# Fitting an antibody Fv to archaeal ribosomal protein uL23

How do you grip a surface where long, flexible lysine and arginine side chains surround a short, alanine-rich strand and a loop of mostly small residues? Charged groups are costly to pull out of water, and small residues offer little to hold. That is the problem at this site on the archaeal large ribosomal subunit protein uL23. Every structure and binding effect described here is computed, not measured.

Target sequence: MEKKARPASVWGAKKSAGRAAGRAETSSSFDPYAVLKAPLSTEKSIRQIEFENKLVFAVDRSATKRDVKRAVEQLFKVKVAAVNIQNAFQGTKRAYVRLASGSLASDVSADLGLI

Starting Fv: VH: QVQLVQSGAEVKKPGSSVKVSCKASGYTDFDNLIHWVRQAPGQGLEWIGYIDIDFGTAEYNQKFKDKATITADESTNTAYMELSSLRSEDTAVYYCAREGGAFSYWGQGTLVTVSS VL: DIQMTQSPSTLSASVGDRVTITCSASSSVKVLHWYQQKPGKAPKLLIYTASNLQSGVPARFSGSGSGTEFTLTISSLQPDDFATYYCHQESLDSATFGQGTKVEVK

H: and L: mark the binder's heavy and light chains, and numbered residues without a prefix belong to the target. Numbering is sequential along each chain rather than following an antibody scheme. Each design is built on the current lead, initially the starting Fv, and compared with it.

## CDR-H2 and CDR-L2, facing Lys79 and Leu104

The first replacement, H:p.Tyr50Ala, removes a CDR-H2 aromatic ring that rests against target Lys79. Predicted binding is greatly reduced, and the complex cannot be modelled with confidence. A tyrosine can cover the hydrocarbon stretch of a lysine and also support neighbouring antibody loops, so alanine may be too small for either job.

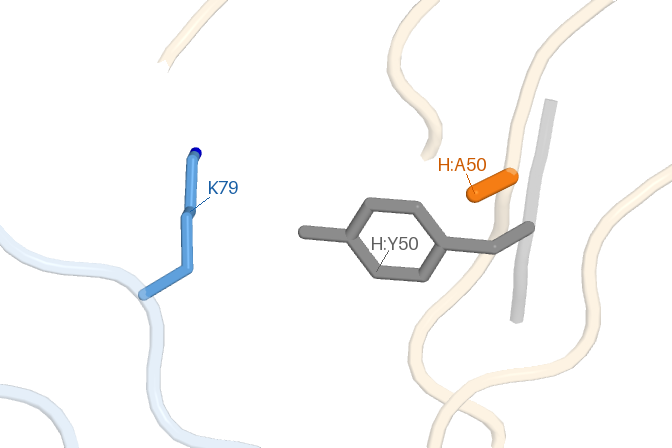
H:p.Tyr50Ala beside target Lys79, with the old side chain in gray, the new one in orange and the target in blue. The close-ups each come from a single predicted structure, whose polar contacts are dashed; the text goes by what most predictions agree on, which may be fewer bonds.

In CDR-L2, L:p.Thr49Phe puts a large ring where threonine only grazes Leu104. This is predicted to impair binding severely. No reliable binding mode emerges, so any explanation is tentative, but there may be too little room for a ring despite the hydrophobic neighbour.

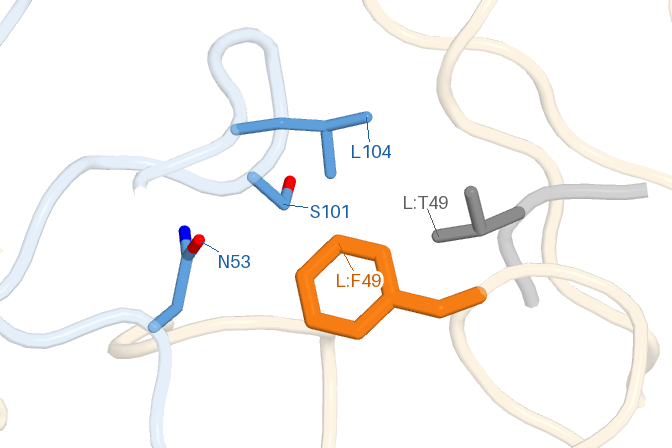
L:p.Thr49Phe with target Asn53, Ser101 and Leu104.

L:p.Thr49Ile keeps the branched shape of that threonine next to Leu104 but makes it larger and nonpolar. The design is inferior by the score, though less so than the phenylalanine version. Its placement on the target is again uncertain. Both replacements add bulk and remove a hydroxyl, and either change could be responsible, so L:Thr49 stays.

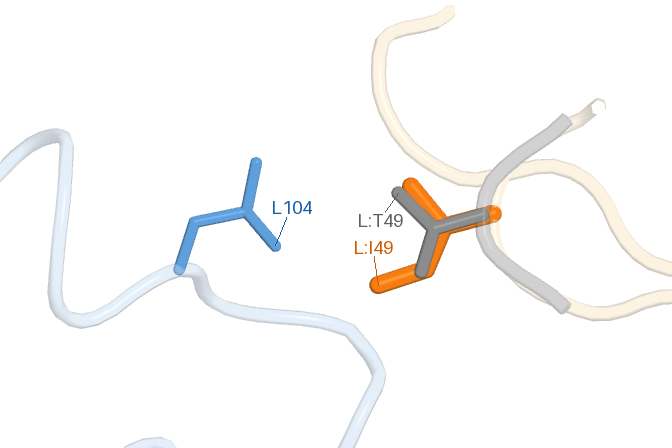
L:p.Thr49Ile with target Leu104.

## CDR-H1 and CDR-H2, along the strands and the basic helix

The next design combines H:p.Phe30Lys, H:p.Asp31Ile, H:p.Leu33Val and H:p.Phe55Ile. In the current lead, H:Phe30 brushes Ala82 and Arg98, H:Asp31 forms a salt bridge with Arg98, H:Leu33 sits against Ala81, and H:Phe55 lies across Lys65, Arg66 and Lys69 of the helix.

Together they are expected to reduce affinity sharply, and there is no trustworthy structure from which to read new contacts. Removing an acid and adding a lysine near Arg98 is plausibly unfavorable, as is shrinking the packing residues, but no single replacement can be blamed.

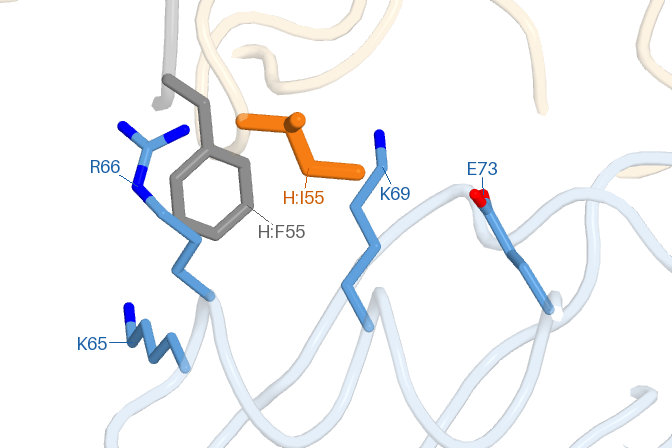
H:p.Phe55Ile, overlaid on the current lead's pose, with target Lys65, Arg66, Lys69 and Glu73.

H:p.Thr57Glu changes a CDR-H2 threonine that only just reaches Lys69. Predicted binding is improved, and this design becomes the current lead. The glutamate forms salt bridges with Arg66 and Lys69. It probably helps by being both negative and long enough to reach basic groups that threonine could hardly engage.

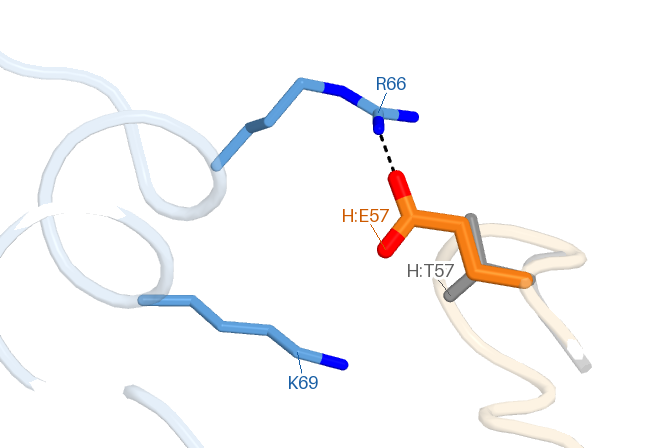
H:p.Thr57Glu with target Arg66 and Lys69.

## CDR-H3 and CDR-H1, around Ser101 and Ala81

H:p.Gly101Ala adds a methyl group to a CDR-H3 glycine in marginal contact with target Arg98 and Ser101. The replacement is expected to enhance affinity and is carried forward. The alanine merely skims Ser101, so the contacts do not explain the gain. One possibility is that it restricts the loop to shapes suited to binding.

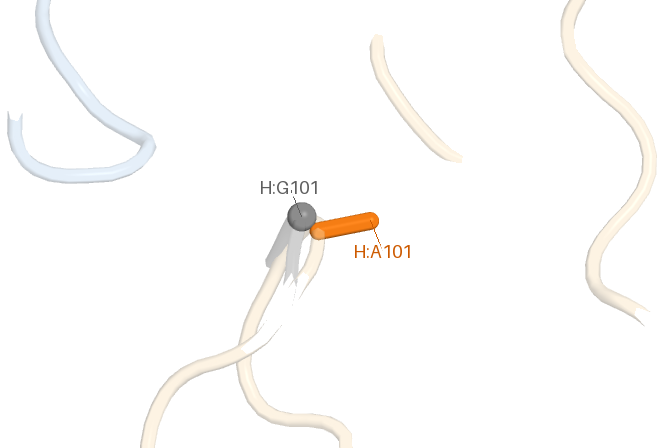
H:p.Gly101Ala, with no target residue near enough to be drawn.

Next door, H:p.Ala102Gly takes the methyl off a residue that lightly touches Ser101. This is predicted to impair binding, and the current lead stands. Glycine keeps the same faint contact, which suggests an effect on the loop's flexibility or internal packing in this sequence context.

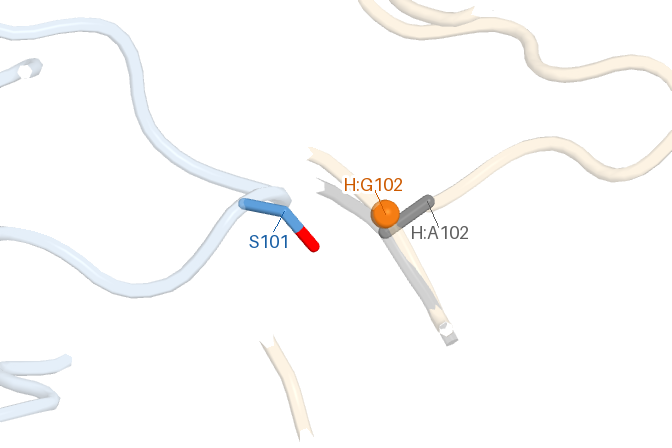
H:p.Ala102Gly with target Ser101.

In CDR-H1, H:p.Asn32Asp puts a charge on a residue whose backbone hydrogen-bonds to the backbone of Ala81. Predicted binding is reduced. The hydrogen bond survives, but the aspartate finds no salt bridge on the target. An unpaired carboxylate near alanines may cost more to desolvate than the amide, however basic the wider site is.

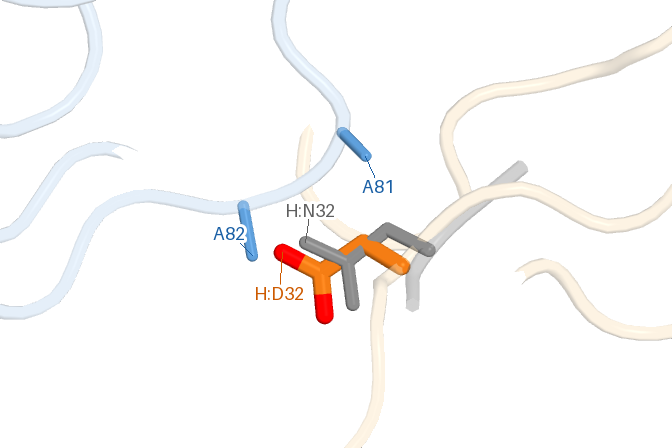
H:p.Asn32Asp with target Ala81 and Ala82.

H:p.Ala102His places an imidazole ring at the CDR-H3 position where alanine grazes Ser101. By the score, the result is inferior to the current lead. Histidine makes no lasting target contact, while L:Glu90 loses its packing against Ser101 and gains a hydrogen bond to the Gly102 backbone. The ring may disturb how the two CDR3 loops meet the target. In this background, both a smaller and a larger residue fall short of alanine.

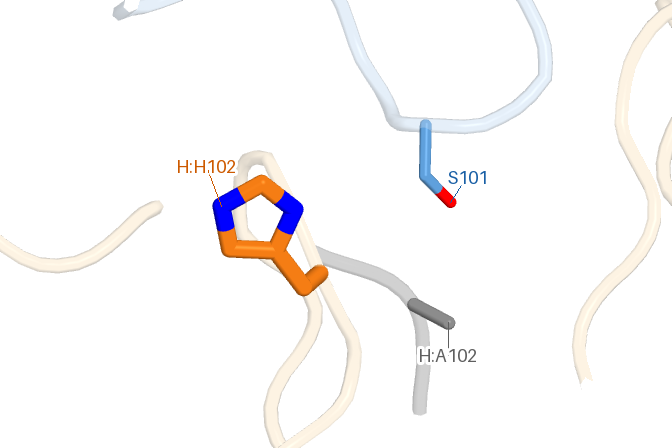
H:p.Ala102His with target Ser101.

Another design joins H:p.Phe30Thr, H:p.Asp31Asn, H:p.Glu99Asp and H:p.Ala102Gly. In the current lead, H:Phe30 now rests on Ala82, Asn84 and Arg98, and H:Asp31 pairs with Arg98. H:Glu99 sits against Ala100 and hydrogen-bonds to the backbone and side chain of Ser101, which H:Ala102 brushes.

The combination is predicted to improve binding, and all four replacements enter the current lead. H:Thr30 keeps only a faint contact with Ala82, and H:Asn31 gives up the salt bridge and settles against Ala81. H:Asp99 retains the glutamate's interactions and adds packing against Ser101, while H:Gly102 stays peripheral.

A shorter acid may allow a closer fit to the target loop, but no replacement can be credited individually. H:p.Ala102Gly was unfavorable alone, so either its partners outweigh its cost or its effect depends on them.

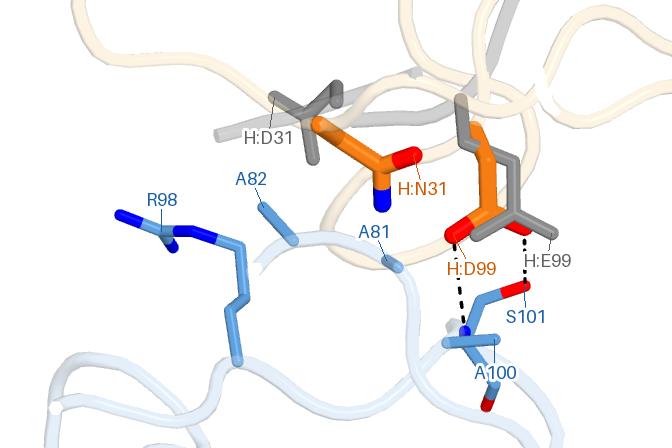
H:p.Glu99Asp and H:p.Asp31Asn with target Ala81, Ala82, Arg98, Ala100 and Ser101.

## CDR-H2 and CDR-L3, around Lys69 and Lys79

H:p.Asp54Ser, H:p.Phe55Ile, H:p.Glu59Asp and L:p.Leu92Lys come as a set. Beforehand, H:Asp54 just reaches Lys65, H:Phe55 covers Lys65, Arg66 and Lys69, H:Glu59 forms a salt bridge with Lys79, and L:Leu92 lies along Lys77, Val78 and Lys79. The set is expected to reduce affinity and is not kept.

Neither H:Ser54 nor H:Asp59 holds a steady contact. H:Ile55 hydrogen-bonds to Arg66 through its own backbone but packs only against Lys69. L:Lys92 still lies on Lys77 and Val78, hydrogen-bonds to the Glu73 backbone, and uses its own backbone to bond with Lys79. Elsewhere, H:Leu33 gains contact with Lys79 and L:Glu90 bonds to the Gly102 backbone, but H:Glu57 loses its bridge to Lys69 and H:Asp99 its packing on Ser101. The lost ion pairs and aromatic surface probably outweigh the additions, though the individual effects cannot be separated.

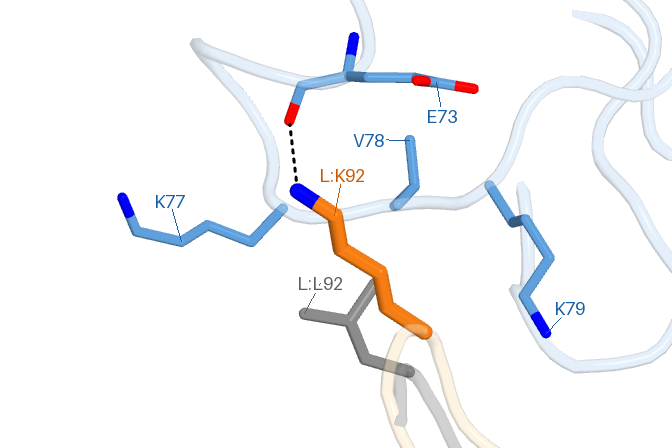
L:p.Leu92Lys with target Glu73, Lys77, Val78 and Lys79.

H:p.Asp52Thr neutralizes a CDR-H2 residue that forms a salt bridge with Lys69. Predicted binding is reduced, so the aspartate remains. Threonine only skims Val80 and Ala81. H:Asn31 shifts from Ala81 to Ala82 and hydrogen-bonds to Asn84, the H:Phe55 backbone bonds to Arg66, and H:Asn32 loses its backbone bond with Ala81. This suggests that the salt bridge also helps keep CDR-H1 aligned with the target strand.

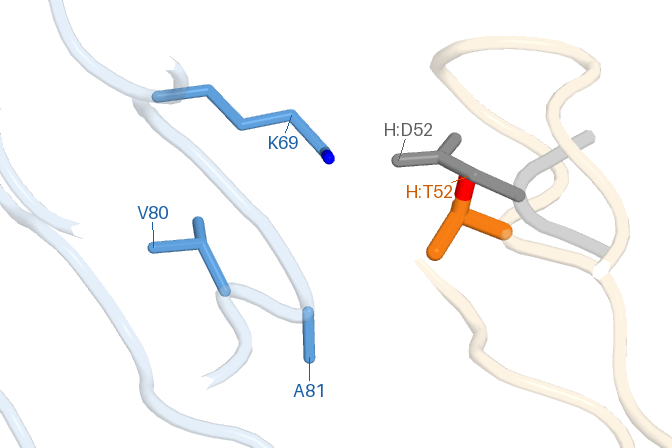
H:p.Asp52Thr with target Lys69, Val80 and Ala81.

## The light chain at Gly102 and Leu104

In CDR-L3, L:p.Ser91Asp introduces an acid where serine lightly touches Gly102. Predicted binding is essentially unchanged, and the replacement is not carried forward. Aspartate makes the same slight contact, and L:Glu90 gains a hydrogen bond to the Gly102 backbone. The new charge apparently has no partner to exploit.

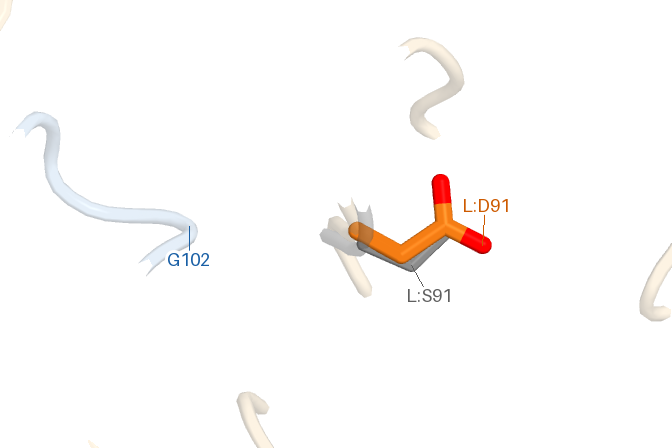
L:p.Ser91Asp with target Gly102.

L:p.Val31Pro alters a CDR-L1 valine nestled against Gly102 and Leu104. This design is far inferior by the score. Proline keeps Gly102 but loses Leu104, which L:Lys30 now contacts, and L:Glu90 again bonds to the Gly102 backbone. Farther away, the salt bridges from H:Glu57 to Lys69 and from H:Glu59 to Lys79 disappear, as does the packing of L:Leu92 against Lys79. Proline's constrained backbone may reshape the loop and shift how the whole Fv sits.

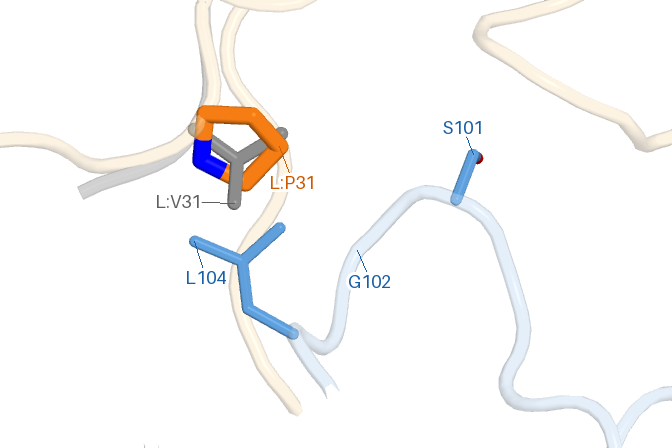
L:p.Val31Pro with target Ser101, Gly102 and Leu104.

## Across the strand, helix and loop

A further design carries H:p.Asp29Pro, H:p.Phe55Gln, H:p.Asp99Ser and L:p.Thr49Ser. In the current lead, H:Asp29 hydrogen-bonds to Asn84, and H:Phe55 spans Lys65, Arg66 and Lys69. H:Asp99 fits against Ala100 and Ser101 and hydrogen-bonds to the latter, while L:Thr49 grazes Leu104.

These replacements are predicted to impair binding greatly. H:Pro29 and H:Ser99 lose their predecessors' hydrogen bonds and keep only glancing contacts, and L:Ser49 has no consistent partner. H:Gln55 still lies on Arg66 and Lys69 and adds a backbone hydrogen bond to Arg66, but no longer covers Lys65. Weakening several patches at once is the likely cause, with each one's share unknown.

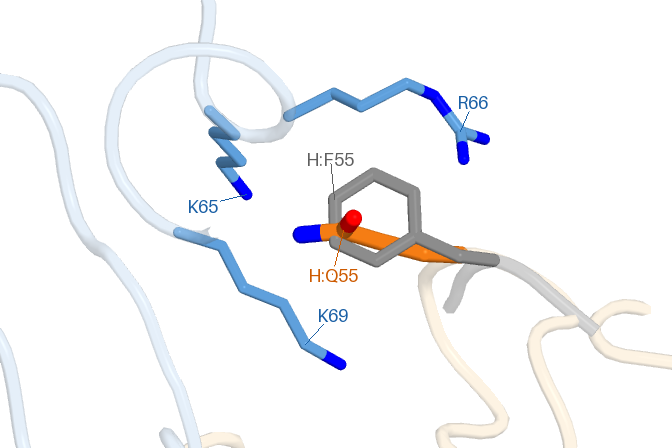
H:p.Phe55Gln with target Lys65, Arg66 and Lys69.

## The whole interface

The best design overall carries H:p.Phe30Thr, H:p.Asp31Asn, H:p.Thr57Glu, H:p.Glu99Asp, H:p.Gly101Ala and H:p.Ala102Gly, with the light chain unchanged. Its predicted binding is greatly improved over the start, and its interface is modelled with confidence.

Final Fv: VH: QVQLVQSGAEVKKPGSSVKVSCKASGYTDTNNLIHWVRQAPGQGLEWIGYIDIDFGEAEYNQKFKDKATITADESTNTAYMELSSLRSEDTAVYYCARDGAGFSYWGQGTLVTVSS VL: DIQMTQSPSTLSASVGDRVTITCSASSSVKVLHWYQQKPGKAPKLLIYTASNLQSGVPARFSGSGSGTEFTLTISSLQPDDFATYYCHQESLDSATFGQGTKVEVK

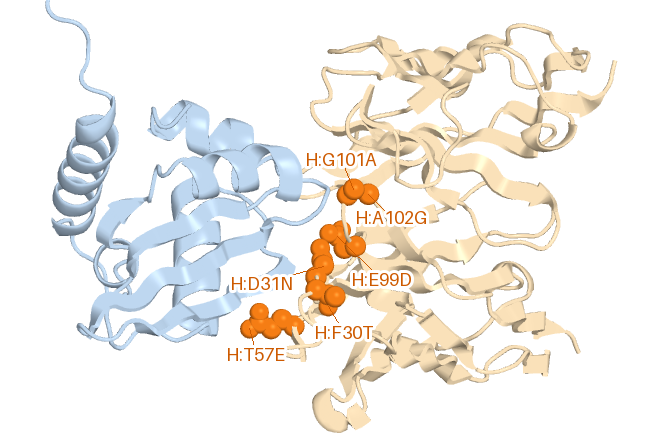
The final complex, with the target in pale blue, the binder in pale orange and side chains that differ from the start as orange spheres.

The predictions favor acids placed within reach of specific basic residues: H:Asp52 at Lys69 and H:Glu57 at Arg66 and Lys69, each supported by a single replacement. The modelled interface also pairs H:Glu59 with Lys79 and L:Lys30 with Asp107, and lays the broad ring of H:Phe55 across the helix.

Along the strand, they favor neutral residues around Ala81, with H:Asn31 and H:Leu33 packing and H:Asn32 pairing backbones, while H:Asp29 hydrogen-bonds to Asn84. The salt bridge to Arg98 appears dispensable in this combination. Ser101 is held by the carboxylates of H:Asp99 and L:Glu90, with small CDR-H3 residues nearby, notably H:Ala101. Aliphatic side chains cover the loops: L:Val31 at Gly102 and Leu104, and L:Leu92 from Lys77 to Lys79.

The predictions argue against trimming H:Tyr50 to alanine, neutralizing H:Asp52, or putting an acid in place of H:Asn32. They also disfavor larger hydrophobic residues at L:Thr49, histidine at heavy-chain position 102, and proline at L:Val31. Added negative charge is expected to pay off mainly where it has a partner to meet.